Recognition of a mycobacterial YCII-related domain by a designed minibinder

The target was a YCII-related domain-containing protein from Mycobacteriaceae.

Target sequence: MVEWEAPAGPVGADWLALLLEPAGAEFPEPGTEQWDADVREHEKFGQACGVHILGGAALHPPSTATTVRVRDGEAIITDGPYAEGAEVAGGFYLLRAADRDEAVSVAAQIPVSVVELRQLANISAS

Starting binder: HRRRRSRRDYPDLIGLSALLYLVFFLEEMKQELRRQYPRGASRAELERFLESVRREAREEGFSEAEIASLPRLITEGWEEEAAQ

Predicted complex (target, then binder):
């Protein structure tokens, strides 16, 4: 996981931002002008919103996922994601935002098709 | 030290995943450049740094097409920051 410099400002709730794309979405090829432009859009997000970013990582596609279910102390292991969806995760950010409206404002600047925001349940933080 | 997972270990990385993998590698390299050379670098120092980045990217398994824009993207804005 790549970590950003510690956020400045008041400590707020932390959010998982899952970065999703439609299954089968087309992306430009590396080395093309459009690929470079897409990289720059992600760089622009990082610059504009860096004070909100705790970290992030790319995820390997769901075809590489392994699902582990434990029943009566025994692991049942299957290839693939635990559920199939029309949208697949390509990565995530961990964000710090004071409230849902701020988290939404930050997520809207991420140059991906869909962001699913989930607030972390920080028992010690309030 | 044993082989760690890298870009090469996942040849089916495509689309958003591949883009984000490069974006996060790039962010790591940008942080390293600014850490090592907060006030700028000589031409020779910068060339050595960028060659080490290309070497590391190749070891991670990035394609030459993915690597080609990294020097420009890594240094963008840094010379102005360093001159401040």

All structures and binding changes described here were computed, and none was measured in the laboratory.

The starting binder served as the reference for a design combining G15→W, L16→R, L19→S and A65→Y. Binder L16 had lain against target L19, E21, F27, G90 and V112, and binder L19 against target W35, D38, V39 and H42. G15 had grazed target F27, and A65 had touched target P30. Predicted affinity decreased sharply, and no reliable complex emerged. Replacing two interface leucines with polar residues probably cost hydrophobic contact, although the added aromatics may have contributed.

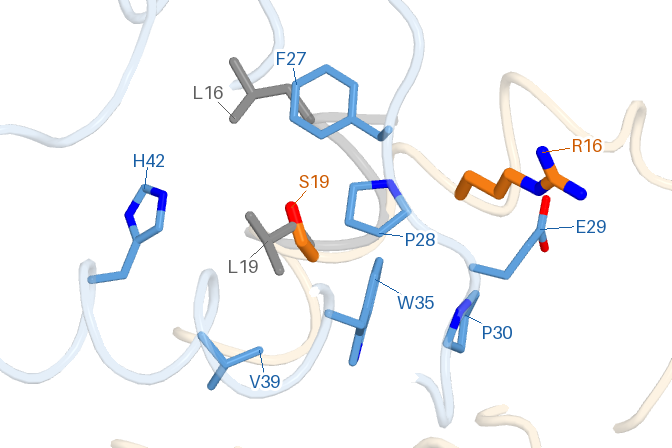
L16→R and L19→S, overlaid on the reference pose near target F27, W35, V39 and H42, with old side chains gray, new ones orange and target residues blue. Only one of the repeated predictions is pictured each time, with dashes for its possible hydrogen bonds; the text goes by what most predictions agree on, which may be fewer bonds.

The next design paired L16→V with V23→A, Q31→L and S63→F. Binder V23 had rested on target V39 and H42, while Q31 and S63 had no lasting partners. The calculation strongly disfavored this set and could not place it with confidence. Both interface edits shortened a nonpolar side chain, plausibly leaving gaps.

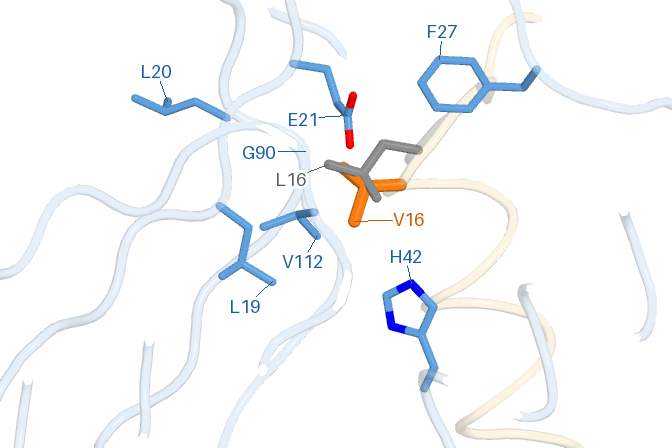
L16→V among target L19, E21, F27 and V112.

Y21→P and E27→P both fell in the binder's second helix, where Y21 had touched target A58, and E27 had met target V2 close to the like-charged E43. Together they were expected to hurt. P21 still touched target A58, but P27 made no persistent contact and the binder shifted. Its L16 left target L19, E21 and G90 for D38 and H42. Proline lacks the amide hydrogen needed for helical hydrogen bonding, so distortion of the helix was a likely cause.

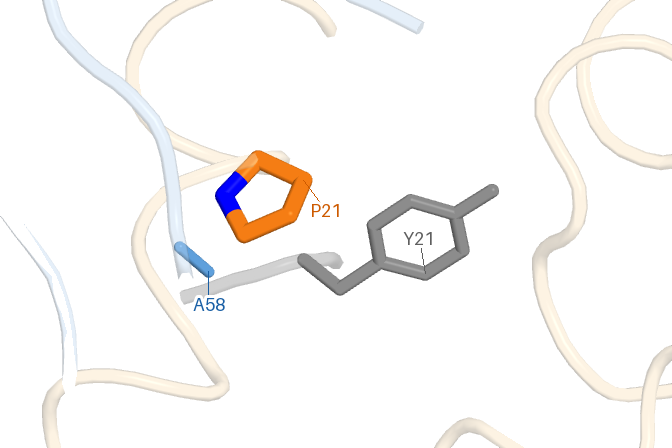
Y21→P beside target A58.

Another design carried D12→F, F24→I, L26→R and E66→P. Binder F24 had spread across target V2, G56, A57, A58 and Y93, while D12, L26 and E66 had touched target T64, E43 and P30, respectively. By the model, it was far less likely to bind, and its position was unresolved. Loss of the broad phenyl ring and a proline in the fourth helix were both possible causes.

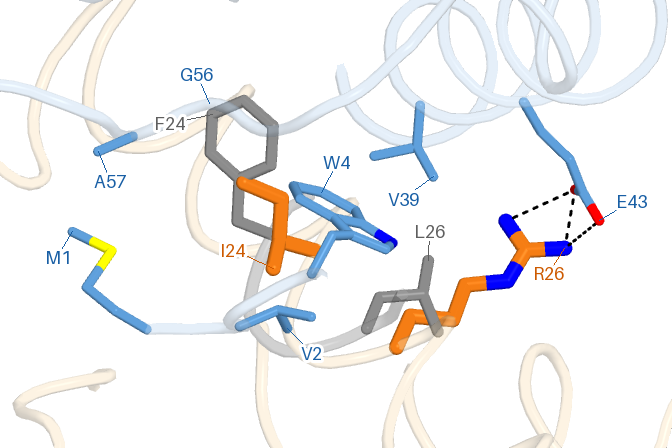
F24→I and L26→R near target V2, E43, G56 and A57.

S17→F and L20→A came next. The serine had hydrogen-bonded to the backbone of target L59, and the leucine had sat against target L19, A58 and G90. The pair was predicted to weaken binding greatly, with no dependable pose. A ring may have been too large so near the target backbone, and alanine too small to fill the leucine's place.

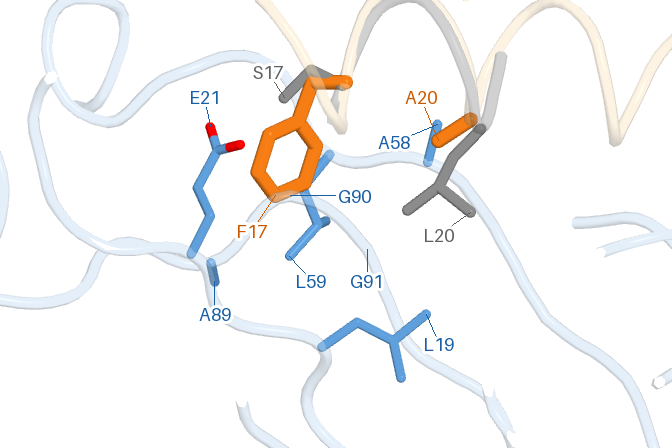
S17→F and L20→A, overlaid on the reference pose near target L19, A58, L59 and G90.

L19→Q and L20→F altered the adjacent binder leucines that had faced the target's W35 helix and A58 strand, respectively. Predicted affinity fell steeply, and the model found no convincing arrangement. A polar amide may have suited the aromatic surroundings of position 19 poorly, but its effect could not be separated from the extra bulk at 20.

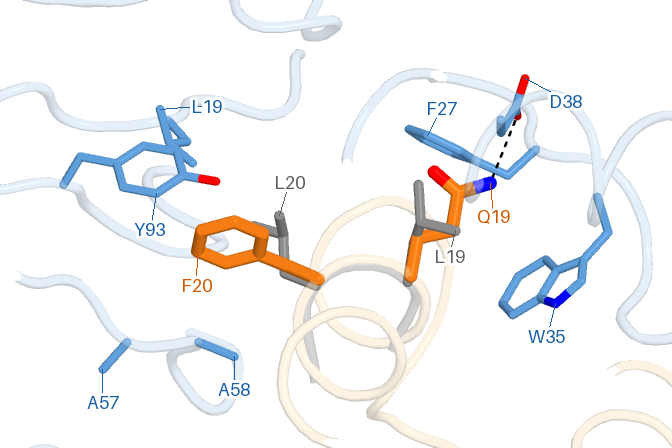
L19→Q and L20→F near target F27, W35, A58 and Y93.

D12→E lengthened the acid that had touched target T64, and S63→T changed a binder loop residue with no regular partner. Predicted affinity was essentially unchanged, and the reference was retained. E12 met target P61 instead, while T63 stayed free. One peripheral contact had apparently replaced another of similar value.

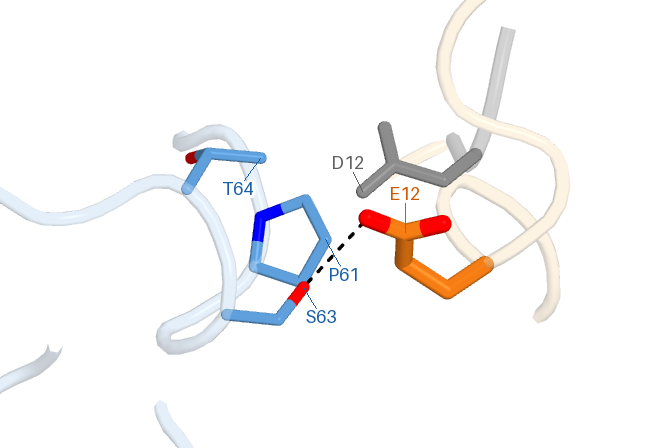
D12→E near target P61, S63 and T64.

D12→Q was then combined with R72→I. Binder R72 had formed a salt bridge with target D36 while lying near the positive R40. The calculation was indifferent to the pair, which was not kept. Q12 touched target P61 and T64, and I72 only brushed target R40. Losing the salt bridge may have been offset by relief of charge repulsion.

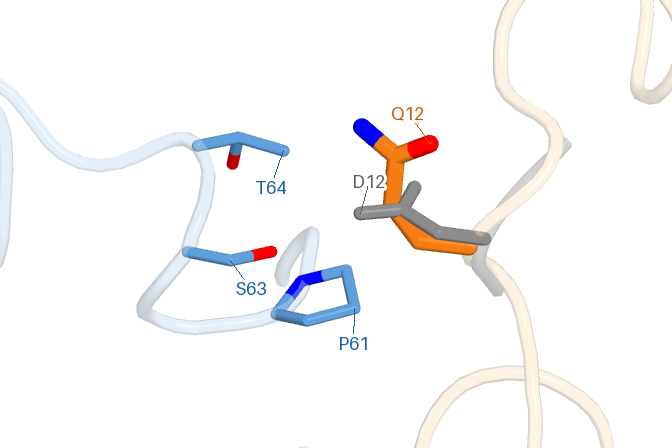
D12→Q near target P61, S63 and T64.

L20→V and L73→Y changed the leucine on target L19, A58 and G90 and the one on target V39 and R40. This design was less likely to bind, by the model. Y73 kept those partners and added a hydrogen bond to target D36, but binder S69 lost its own bond to that residue. V20 retained only target A58, suggesting that valine was too short, though neither edit was tested alone.

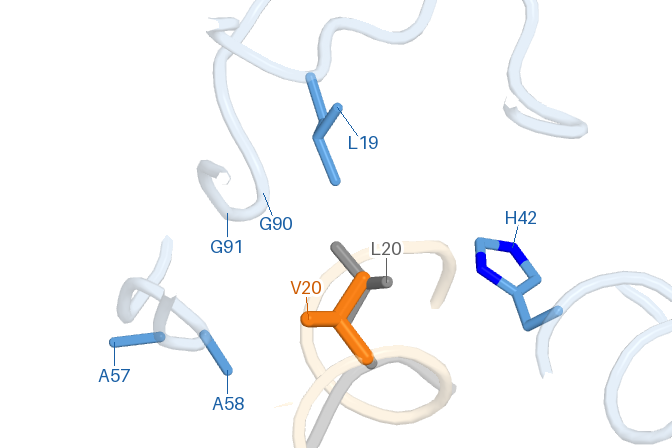
L20→V near target L19, A58 and G90.

L16→I, S17→L, A18→V and A65→R followed. Binder L16 had occupied the site around target F27 and V112, S17 had bonded to the target backbone, A18 had skimmed target W35, and A65 had met target P30. The set was expected to hurt badly and gave no trustworthy complex. Crowding at 17 and branching close to the helix backbone at 16 and 18 were plausible reasons.

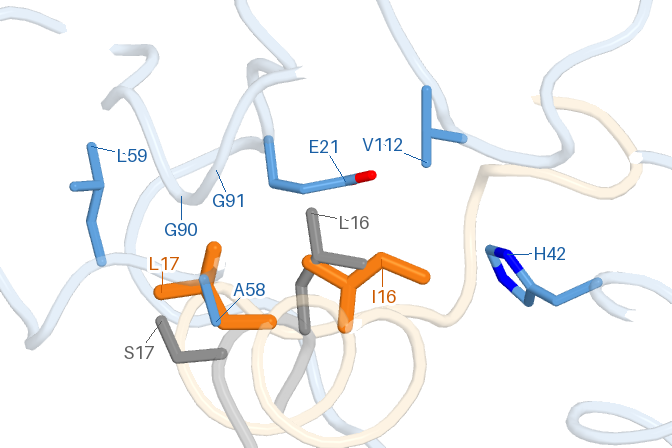
L16→I and S17→L near target E21, L59, G90 and V112.

V23→F enlarged the residue on target V39 and H42, while F24→D put an acid in place of the ring on target A57, A58 and Y93. The calculation heavily disfavored the result. F23 met target H42 and E43 but not V39, and D24 had no stable contact. A short, charged side chain probably could not replace the ring on this largely nonpolar surface.

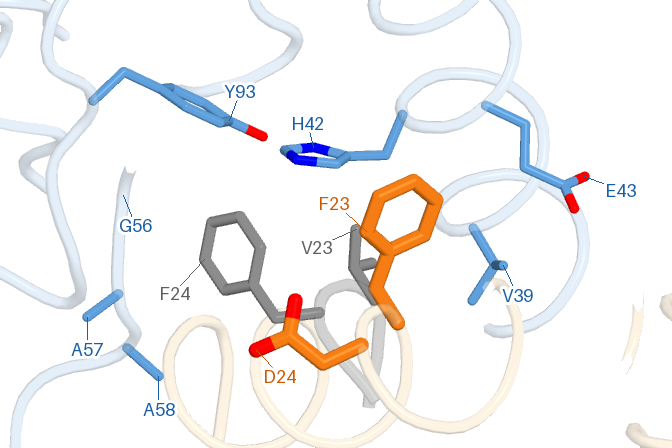
V23→F and F24→D near target V39, H42, A58 and Y93.

L20→W and V23→A enlarged the side chain facing target A58 and trimmed the one facing target V39 and H42. A large decrease in affinity was predicted, without a credible pose. If the aliphatic originals already fitted their spaces, added bulk at one would not have compensated for a gap at the other.

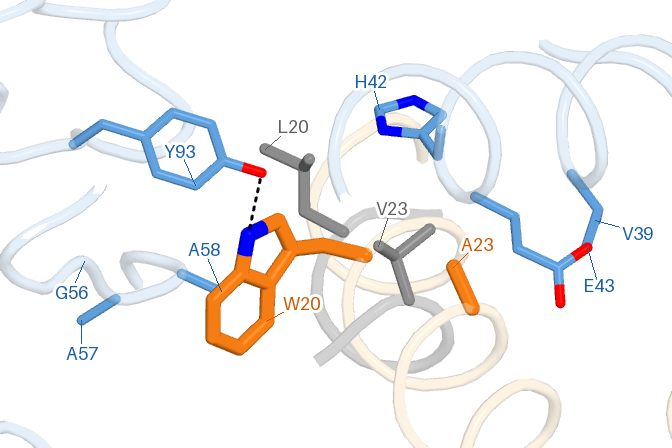
L20→W and V23→A near target V39, H42, A58 and Y93.

F24→Y added a hydroxyl to the ring lying on the target's G56–A58 strand, and E66→S shortened the residue on target P30. These edits were predicted to weaken binding severely, and the binder could not be positioned reliably. The hydroxyl may have lacked room or a hydrogen-bonding partner.

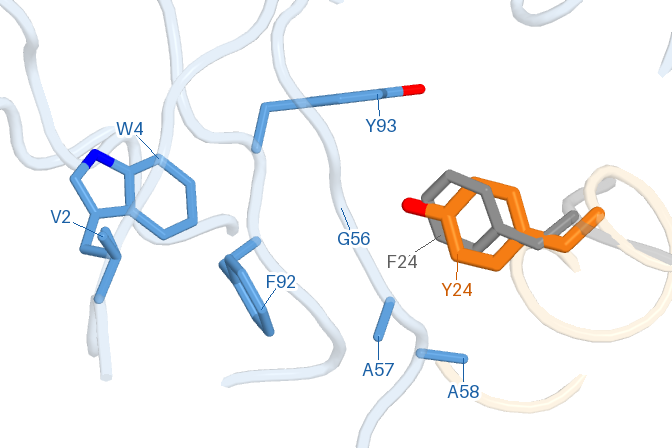
F24→Y near target V2, A57, A58 and Y93.

F24→Y was also tried with R72→Y, which removed the salt bridge to target D36. Predicted affinity again dropped steeply, with no settled pose. Because R72 had been replaced earlier without evident cost, suspicion fell on the tyrosine at 24, common to both designs.

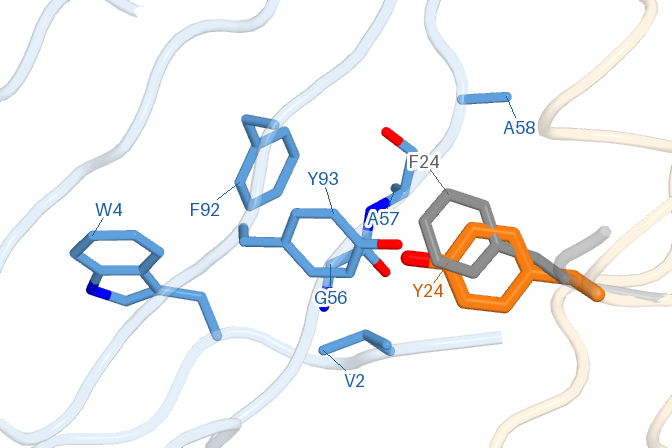
F24→Y among target W4, G56, F92 and Y93.

L22→F and V23→T changed the binder residues that had touched target W35 and target V39 and H42, respectively. Predicted affinity increased, and this design became the reference. F22 reached both target W35 and V39, while T23 kept only H42. Binder S69 lost its hydrogen bond to target D36. The larger ring beside the tryptophan was a plausible source of the gain, though it was not isolated.

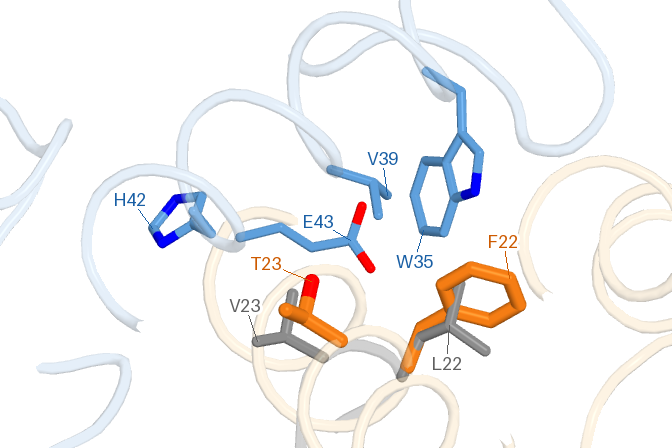
L22→F and V23→T near target W35, V39 and H42.

In that reference, binder S17 had hydrogen-bonded to the backbone of target L59 and G90, and L73 had touched target D36. S17→G with L73→F was favored by the calculation, and both edits were carried forward. G17 only lightly touched target A58, L59 and G90, whereas F73 extended over target D36, V39, R40 and E43. Binder T23 also reached target V39. The serine's bonds thus seemed dispensable, and small size may have mattered more at 17.

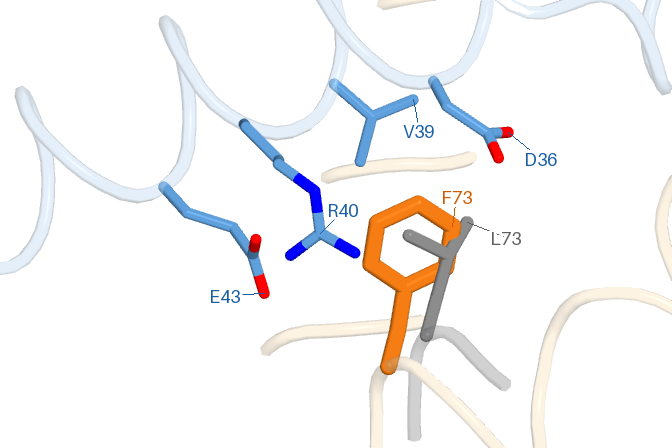
L73→F against target D36, V39, R40 and E43.

L16→M, T23→V, A65→G and P71→G were then made together. The old residues at 16, 23 and 65 had met the target's F27 site, its V39 and H42, and its P30, respectively; P71 had no consistent contact. The combination was predicted to strengthen binding and became the reference. M16 kept the leucine's partners and added target L20, V23 held the threonine's contacts, and G65 lay lightly on target P30 and G31. Binder S69 regained its bond to target D36. Flexible, unbranched methionine may have fitted its site better, but the glycines could also have helped by letting the fourth helix adjust.

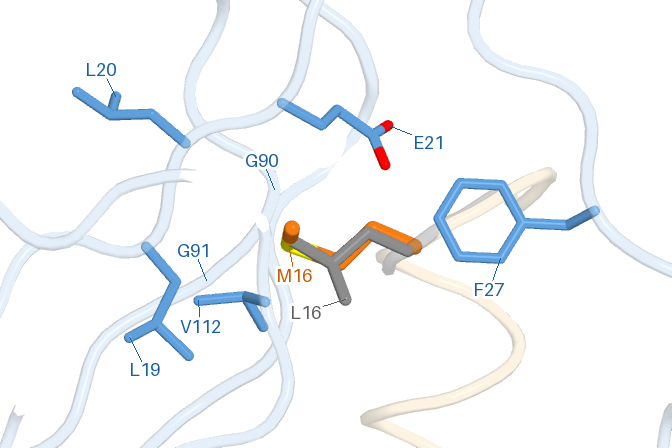
L16→M among target L19, L20, E21, F27 and V112.

L13→I and L20→F changed the leucines touching target H60 and target L19 and A58, respectively. Predicted affinity decreased, so neither edit was kept. I13 still met target H60, and F20 added target H42, G91 and V112. However, binder D12 no longer lay against target H60, and binder L19 lost target F27. The ring may have gained its contacts by displacing its neighbors.

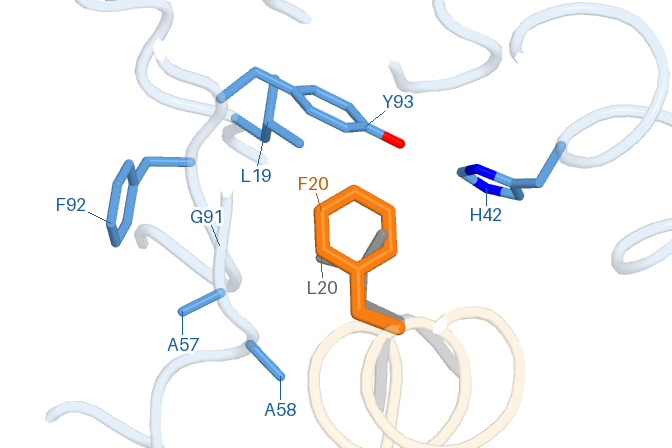
L20→F near target L19, H42, A58 and G91.

D12→E was revisited alongside F73→L. Binder D12 had hydrogen-bonded to target H60 and touched T64, and F73 had covered target D36, V39, R40 and E43. The pair was expected to help, and both edits were adopted. E12 kept only target T64, and L73 gave up target E43, but binder G65 and S69 formed hydrogen bonds to the backbone of target G31. The smaller leucine may have let the fourth helix settle against that loop. D12→E had earlier been part of a neutral design, though in a different background.

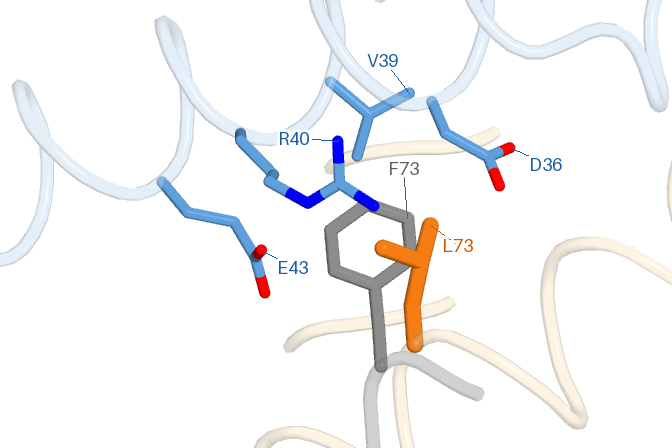
F73→L against target D36, V39, R40 and E43.

This was the best design overall, with a confidently modelled interface and a much higher predicted affinity than the starting binder. It retained D12→E, L16→M, S17→G, L22→F, A65→G and P71→G, while positions 23 and 73 had returned to their original residues.

Final binder: HRRRRSRRDYPELIGMGALLYFVFFLEEMKQELRRQYPRGASRAELERFLESVRREAREEGFSEGEIASLGRLITEGWEEEAAQ

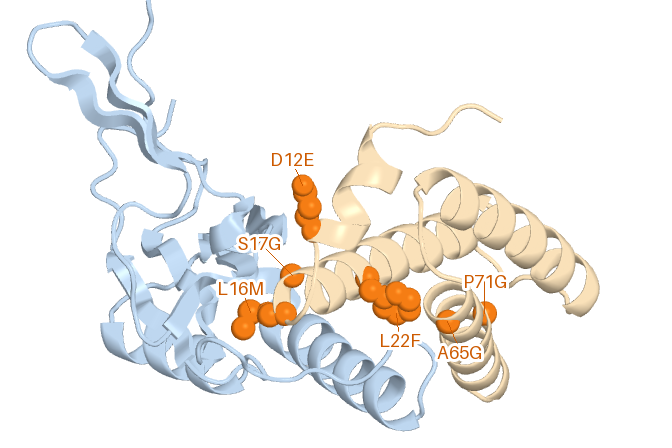
The final complex, with the target pale blue, the binder pale orange and side chains that differ from the start shown as orange spheres.

For this target, the predictions favored a closely fitted nonpolar face on the binder's second helix, although edits came in groups and individual preferences remain inferences. That face had methionine or leucine at 16 against target F27 and V112, leucine at 19 against target W35 and H42, and leucine at 20 against target L19 and A58. Phenylalanine suited 22, beside target W35 and V39, and 24, on target A57, A58 and Y93. Position 17 favored a very small residue, and 23 accepted valine or threonine.

The favored fourth helix placed leucine at 73 on target V39 and R40, with G65 and S69 bonding to the backbone of target G31. Binder K30, R72 and E76 formed salt bridges with target E43, D36 and R40, respectively, though R72 appeared replaceable and position 12 tolerated several polar residues. The calculations disfavored designs with polar residues at 19, bulk at 17, smaller or aromatic residues at 20, any tested replacement of F24, or new prolines in the contacting helices.